# Designing a minibinder against a tautomerase

The target is a tautomerase enzyme, or possibly one domain of it: MPLVQVSLRRGKPAAYHQAIFDGVYRAMRETFNAPEDDRFMTLTEHDASTFSVSPTYFGIARSDDVVIIQITANNTRNREQKQALYRRIVELLGEEPGIRPEDVFINLVEVLPENWSFGNGLAQYAQ

The starting binder has this sequence: SGHRERMRRIKEVFRELKALKDELDSDDEELQNIKSDMLQAVEKATHVFWKNLGSPNADRAQVERDHEAELRRILAKYKAKAAEARAQ

Predicted starting complex, target first:
Amino acid sequence: MPLVQVSLRRGKPAAYHQAIFDGVYRAMRETFNAPEDDRFMTLTEHDASTFSVSPTYFGIARSDDVVIIQITANNTRNREQKQALYRRIVELLGEEPGIRPEDVFINLVEVLPENWSFGNGLAQYAQ
Amino acid sequence: SGHRERMRRIKEVFRELKALKDELDSDDEELQNIKSDMLQAVEKATHVFWKNLGSPNADRAQVERDHEAELRRILAKYKAKAAEARAQ
């Protein structure tokens, strides 16, 4: 079950934020076989003083609308699935809410299944 | 007890799945993809198990039997895939 943490600049309406959640969820369903209806996503809005993102790293021209998407998932996906995930997120967010590819920053953090406790102090994948 | 025996059988299947995972640890791309697919199937099965246990009025014995059955199906499927890949 992936955990998704989104960071972006303040100033977008709730529908914009929801479109990001929906796009990432759909991409994970299609490319990572994520379970239906199980979402663990948070979003943090930042003022300029708490959001410092290179406008040019790797020659990619980013705007102030750059969104940082960190996804934590089990280490059970192959390279092709990861590459498909990144492409699909960019595609879906470009459709709604209309984020440019250059402004979609993705970091995938892989963890052992035993690193999760979904509640009750249990390690559900290590039972 | 029935619960203790069902959990013992489930634990045994997990041990066999772990052994197959270790057998698939290879730099061979086909074996790596088989391992990845198997681990994702086990991940999904585990999710379904906990979801079903959490349902109101869950029949816990039946949920445990269904979990064992699914894990054994995964094991048989991926044993066959591993054997086929090694025969090439």
């Amino acid at each position: 079950m992936p955990l998704v943490q989104v960071s972006l600049r303040r100033g977008k309406p709730a529908a914009y934020h929801q479109a990001i959640f929906d796009g990432v969820y759909r991409a994970m369903r299609e490319t990572f076989n994520a379970p239906e209806d199980d979402r663990f996503m948070t979003l943090t809005e930042h003022d300029a003083s708490t959001f410092s993102v290179s406008p040019t790293y790797f020659g990619i021209a980013r705007s102030d609308d750059v969104v940082i998407i960190q996804i934590t998932a089990n280490n059970t996906r192959n390279r092709e699935q990861k590459q498909a995930l990144y492409r699909r997120i960019v595609e879906l967010l470009g459709e709604e809410p209309g984020i440019r590819p250059e402004d979609v920053f993705i970091n995938l953090v892989e963890v052992l299944p035993e690193n999760w406790s979904f509640g009750n102090g249990l390690a559900q994948y290590a039972q | 007890s029935g619960h203790r025996e069902r959990m013992r059988r489930i634990k045994e299947v997990f041990r066999e799945l772990k052994a197959l995972k270790d057998e698939l640890d290879s730099d061979d791309e086909e074996l790596q993809n088989i391992k990845s697919d198997m681990l994702q199937a086990v991940e999904k099965a585990t999710h379904v198990f906990w979801k079903n246990l959490g349902s109101p009025n869950a029949d816990r014995a039946q949920v445990e039997r269904d979990h064992e059955a699914e894990l054994r199906r995964i094991l048989a499927k991926y044993k066959a895939k591993a054997a086929e890949a090694r025969a090439q």

Every structure and outcome here is a computed prediction, and no affinity has been measured.

## The target's C-terminal tail and the loop around P35

What does the replacement W50N, on the binder's second helix, do to the starting design?

Result: The ranking is about the same. Tryptophan lies against target L122, Q124 and Q127, while the smaller asparagine reaches only Q124. Both hydrogen-bond to the Q124 backbone, which may matter more here than the large ring. The starting design remains the template, meaning the best design so far.

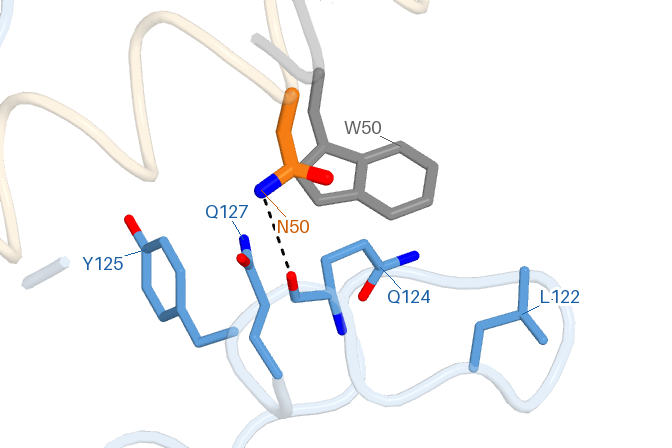
Binder W50N near target L122, Q124, Y125 and Q127, with the old side chain gray, the new one orange and target residues blue. These views use one predicted model apiece and draw its polar contacts as dashes; the text goes by what most predictions agree on, which may be fewer bonds.

What happens when T46I and H47Y are made together on that helix?

Result: This mutant ranks higher and becomes the template. Isoleucine keeps threonine's contact with target Y125, offering the ring a more hydrophobic partner. Tyrosine, like histidine, rests on target P35, but its hydrogen bond goes to target D37 instead of D38. Either replacement could be responsible.

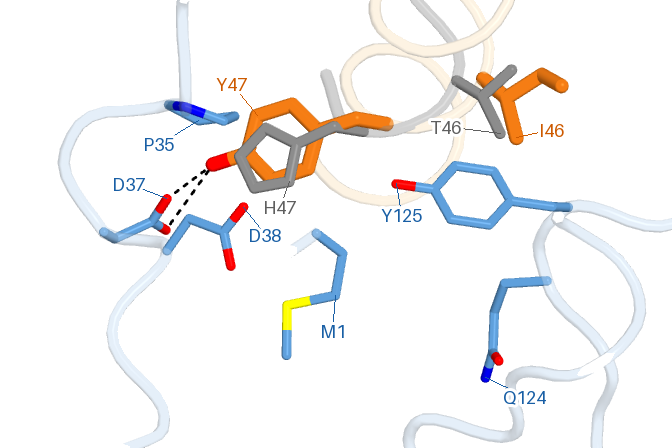
T46I and H47Y with target P35, D37, D38 and Y125.

## Around target T76, R77 and N78

How does the template respond to F14Y on the first helix with E43P on the second?

Result: It ranks far worse, with no reliable binding arrangement predicted. In the template, F14 touches target Q127, while E43 forms a salt bridge with target R77 and hydrogen-bonds to N74. Proline can do neither and tends to distort helices, making it the likelier cause, though F14Y may contribute.

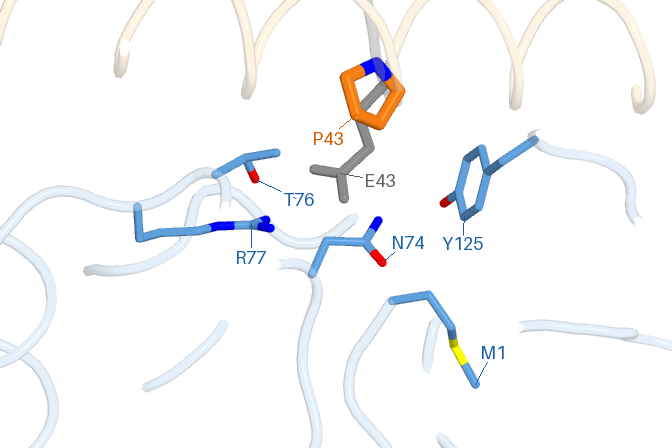
E43P overlaid on the template pose, with target N74, T76, R77 and Y125.

What about N33Y with S36T, early in the second helix?

Result: Computed binding goes down. Binder N33 and S36 both hydrogen-bond to target N78, and the serine also bonds to the T76 backbone. In the mutant, Y33 bonds to target E80 instead, and T36 merely leans on T76 and N78. The new contacts apparently do not repay the lost ones.

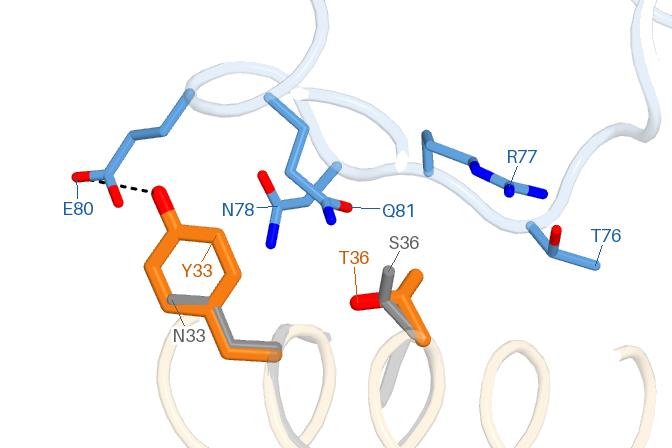
N33Y and S36T beside target T76, N78 and E80.

How does Q40E, a change from amide to acid, fare?

Result: Predicted affinity decreases sharply, and the binder's placement becomes uncertain. Q40 nestles against target T76 and R77, hydrogen-bonding to the T76 backbone and to Q81. Glutamate has nearly the same shape but cannot donate hydrogen bonds. The site seems to want the neutral amide, despite the nearby positive charge of R77.

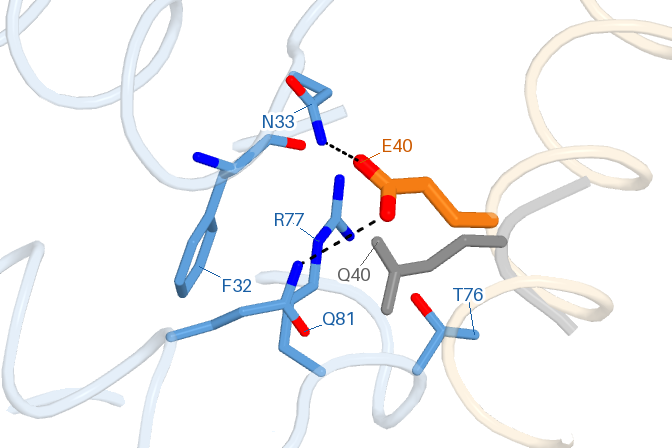
Q40E among target T76, R77 and Q81.

## The first helix and target Q127

What is the effect of K11R together with F14L?

Result: The predicted effect is positive, and both replacements join the template. K11 has no stable contact with the target, whereas arginine reaches Q127, the last residue of the target sequence. Leucine keeps the Q127 contact that phenylalanine makes. The added reach is a plausible explanation, but the pair cannot be separated.

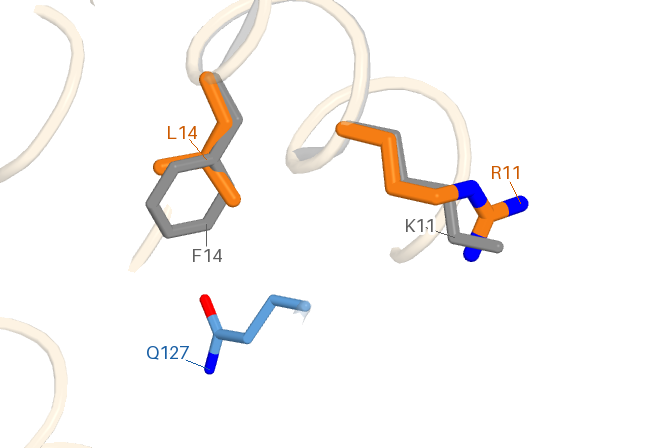
K11R and F14L beside target Q127.

## The second helix beside target T76

What does a larger hydrophobic side chain, L39F, do?

Result: The mutant ranks lower. Leucine and phenylalanine both sit against target T76, so the contacts leave the drop unexplained. Perhaps the rigid ring fits this small threonine less comfortably.

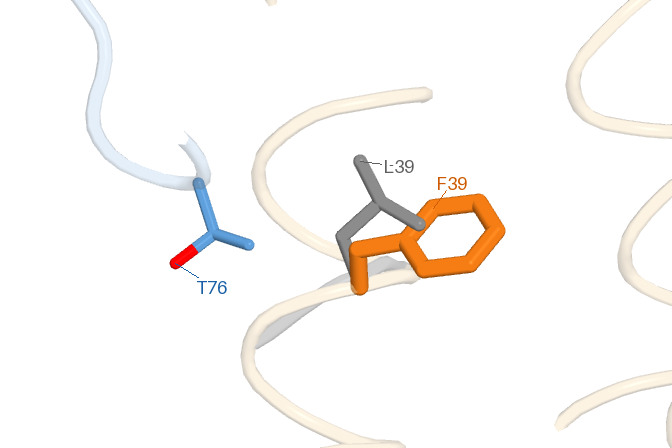
L39F next to target T76.

And the polar replacement S36N?

Result: Computed binding holds roughly level, so serine stays. Asparagine still hydrogen-bonds to target N78 but trades the bond to the T76 backbone for simple packing. Nearby, binder D37 gains a hydrogen bond to N78 as binder N33 loses its own. These exchanges appear to cancel.

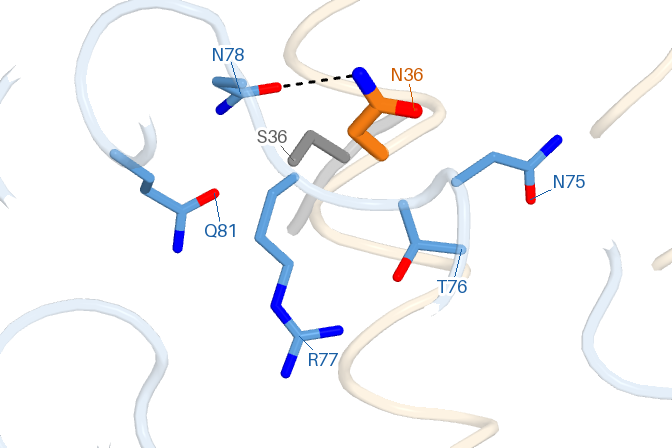
S36N with target T76, R77 and N78.

## From target R77 to the tail

Where does E43Y combined with I46A leave the design?

Result: It ranks much lower, with no dependable model of the complex. Tyrosine cannot supply the salt bridge from E43 to target R77, and it may disturb the hydrogen bonds to N74 and T76. Alanine removes most of the side chain that meets target Y125 and Q127. Both losses could matter.

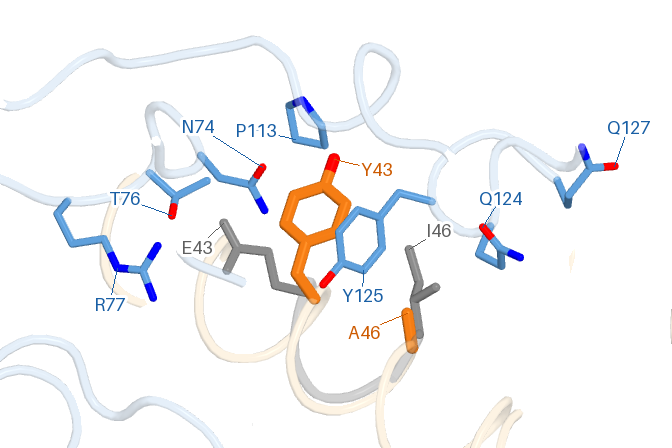
E43Y and I46A with target N74, T76, R77, Y125 and Q127.

What follows from L14H and W50T, one on each of the first two helices?

Result: The predicted effect is strongly negative, and the pose is unresolved. In the template, L14 contacts target Q127 and W50 bonds to the Q124 backbone. Asparagine was tolerated at position 50, so losing the ring alone seems an insufficient explanation. Threonine may be too short for that bond, or histidine may be unsuitable at 14.

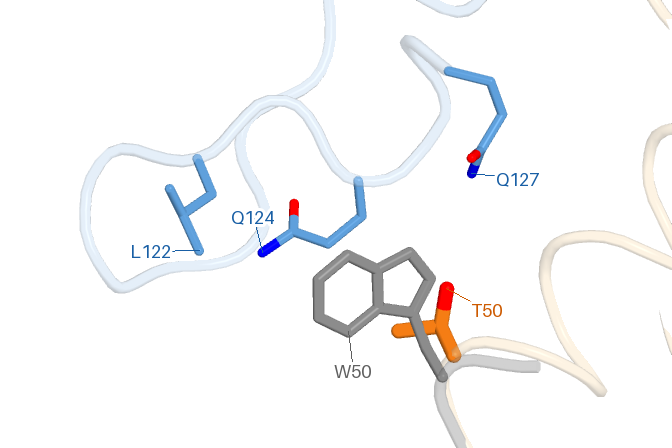
W50T near target L122, Q124 and Q127.

What if N33R, E43D, F49W and W50N arrive together?

Result: Computed binding goes down steeply, leaving no trustworthy pose. Aspartate keeps the charge of E43 but may be too short to reach target R77, N74 and T76. Arginine also displaces the binder N33 that bonds to target N78, while F49 only grazes target Q127 to begin with. W50N was neutral in an earlier template, but no single cause is established.

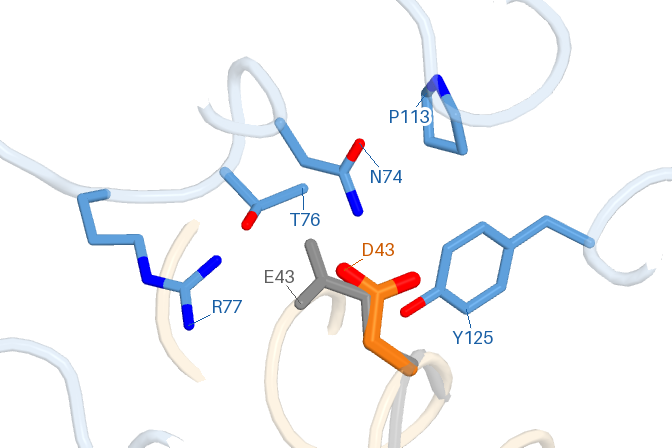
E43D overlaid on the template pose, with target N74, T76, R77 and Y125.

How do L14F, L24M, F49Y and Y78H, spread over all three helices, compare with the template?

Result: This mutant ranks worse. Binder positions 24 and 78 make no lasting target contact, and position 49 only brushes target Q127 with either ring. F14 still meets Q127, but binder R11 no longer does. That loss may contribute, as may changes within the binder's own fold.

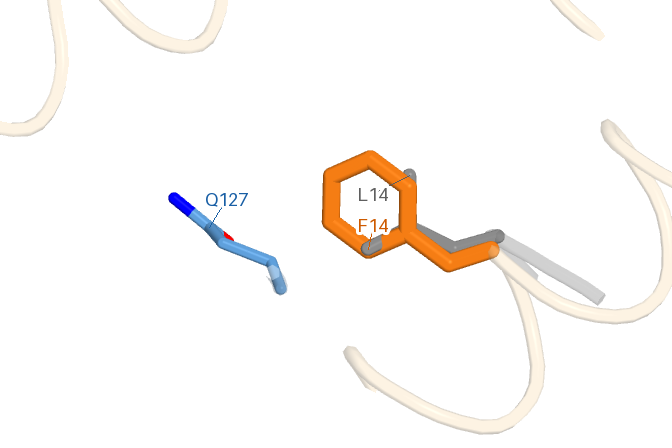
L14F beside target Q127.

What comes of L14G, Q40R, E43N and Y47G?

Result: Predicted affinity decreases greatly, and the model cannot place the binder with confidence. The glycines remove side chains that meet target Q127, P35 and D37, and may weaken the helices. Meanwhile, the acid paired with target R77 disappears and a positive charge arrives beside it at position 40. Any of these could be costly.

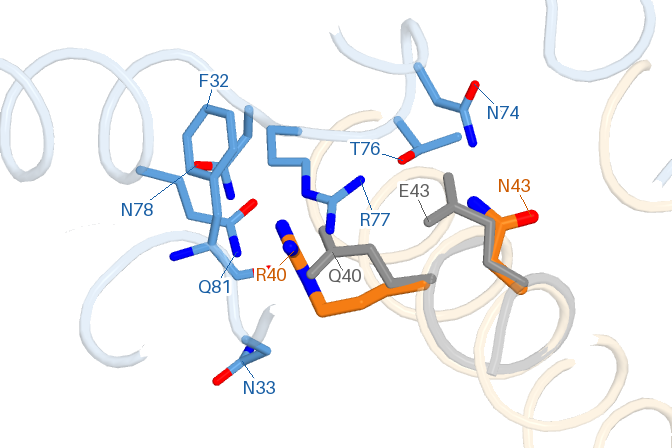
Q40R and E43N overlaid on the template pose, with target N74, T76, R77 and Q81.

What about R11H, L14A, Y47R and F49W?

Result: The predicted effect is negative. The shorter side chains at 11 and 14 largely let go of target Q127, although W49 now rests against it. R47 touches target P35 and Y125 but lacks tyrosine's hydrogen bond to target D37, despite its complementary charge. The new packing seems not to make up the difference.

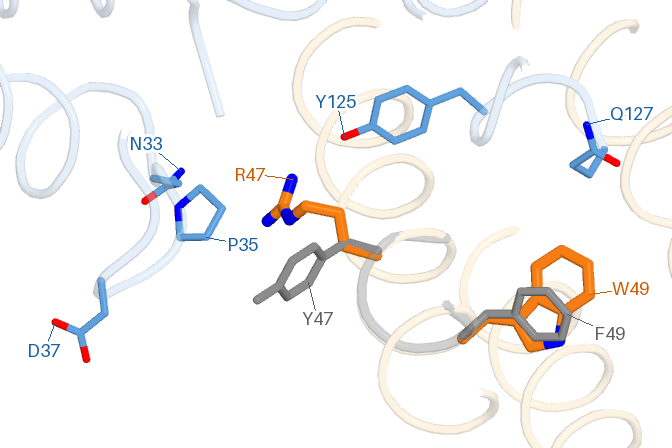
Y47R and F49W with target P35, D37, Y125 and Q127.

## Binder position 36 and the surrounding surface

What does an aromatic ring do at position 36, in S36Y?

Result: Predicted affinity increases, and Y36 enters the template. Serine's hydrogen bonds to target T76 and N78 give way to a ring lying across T76, R77 and N78. Broad coverage of this loop appears to be worth more than those bonds, even though binder E43 loses some packing against target N74.

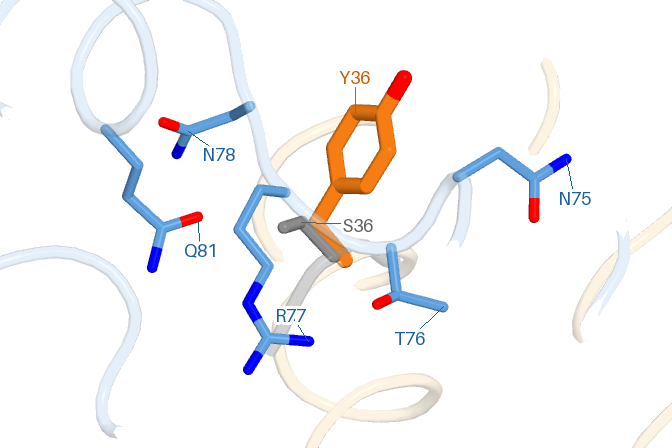
S36Y with target T76, R77 and N78.

How does the combination D22F, Q32E, A41E and K44H perform?

Result: It ranks better, and all four replacements are carried forward. None of these positions holds a steady target contact before or after, so direct contacts do not explain the gain. An effect on the binder's helices or surface charge is possible.

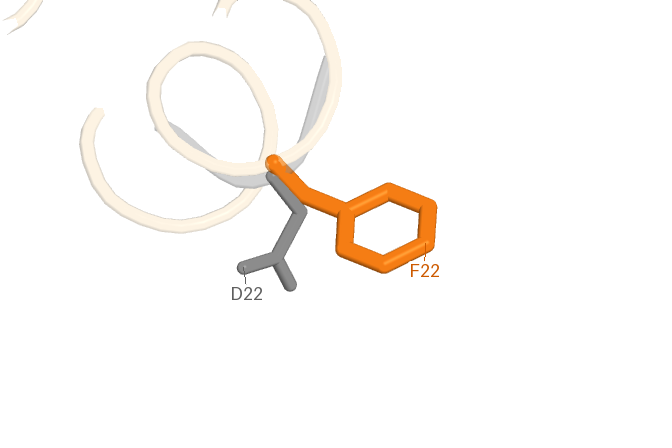
D22F on the binder, with no target residue close enough to be drawn.

What happens with Y36N and I46Y together?

Result: Computed binding goes down. N36 hydrogen-bonds to target N78 and still touches T76 and R77, but with less surface than a ring offers. Y46 keeps the contacts with target Y125 and Q127 and adds a bond to the Q127 backbone, while binder R11 and L14 lose touch with Q127. The cost could lie at either site.

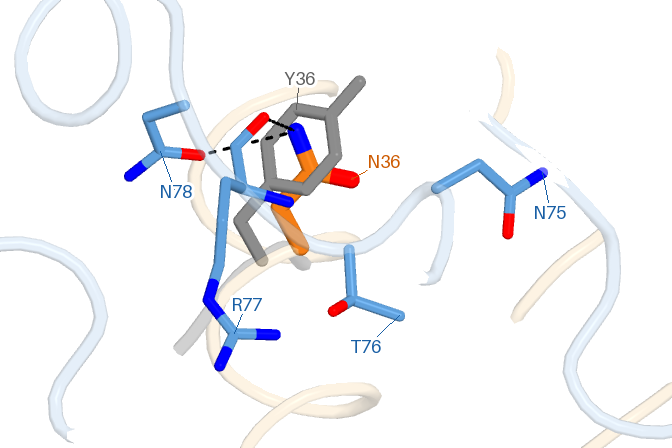
Y36N beside target T76, R77 and N78.

And Y36Q paired with Y47K?

Result: The mutant ranks far lower, with no convincing pose. Flexible polar side chains replace the ring spanning target T76 to N78 and the ring resting on target P35 and D37. Losing both flat surfaces may be too much, though their separate shares are unknown.

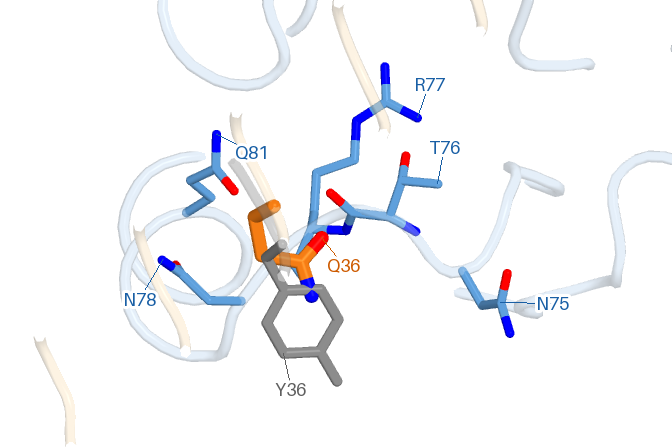
Y36Q near target T76, R77 and N78.

What does Y36S do on its own in this template?

Result: Predicted affinity decreases. Serine recovers its hydrogen bonds to target T76 and N78, and binder E43 again packs against target N74, but the ring's coverage of the loop is gone. As a single replacement, this supports tyrosine over serine here, and the template keeps Y36.

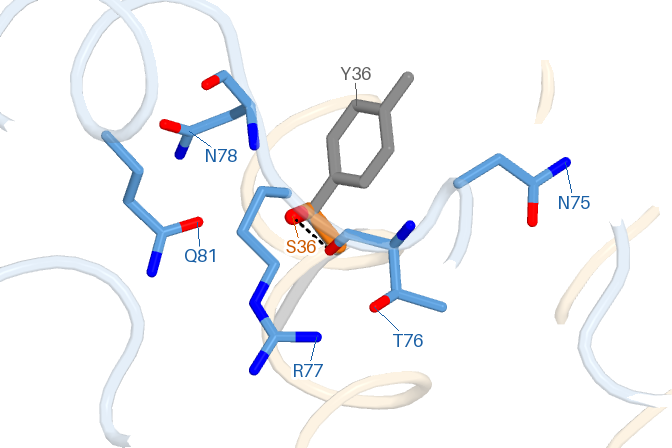
Y36S with target T76, R77 and N78.

## What this target wants from a binder

The best design carries K11R, F14L, D22F, Q32E, S36Y, A41E, K44H, T46I and H47Y. It ranks far higher than the start, and its interface is predicted with confidence.

Its sequence is: SGHRERMRRIREVLRELKALKFELDSDDEELENIKYDMLQEVEHAIYVFWKNLGSPNADRAQVERDHEAELRRILAKYKAKAAEARAQ

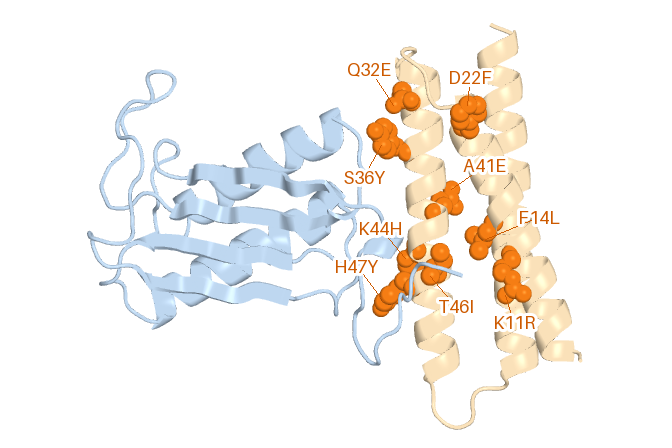
The final complex, with the target pale blue, the binder pale orange and side chains that differ from the start as orange spheres.

The predictions favor a helix that fits closely against the target's loop at T76, R77 and N78. Single replacements give the clearest guidance: a broad tyrosine at binder position 36, leucine rather than phenylalanine at 39, and neutral glutamine at 40 for hydrogen bonds to target T76 and Q81. Glutamate at 43 also appears central, pairing with target R77 and bonding to N74 and T76. Every mutant that changes it ranks far worse, although each carries other replacements too.

Evidence for the flanks comes mostly from combinations. It favors binder N33 bonding to target N78, a hydrophobic I46 against target Y125, and an aromatic hydrogen-bond donor, Y47, at target P35 and D37. Binder R11 and L14, along with the untested H67, hold target Q127. Position 50 tolerates tryptophan or asparagine, both of which bond to the target's Q124 backbone.

The predictions argue against an acid at 40, removing or shortening the glutamate at 43, and giving up the tyrosines at 36 and 47. They also caution against counting on a new hydrogen bond or a complementary charge when it comes at the expense of close packing.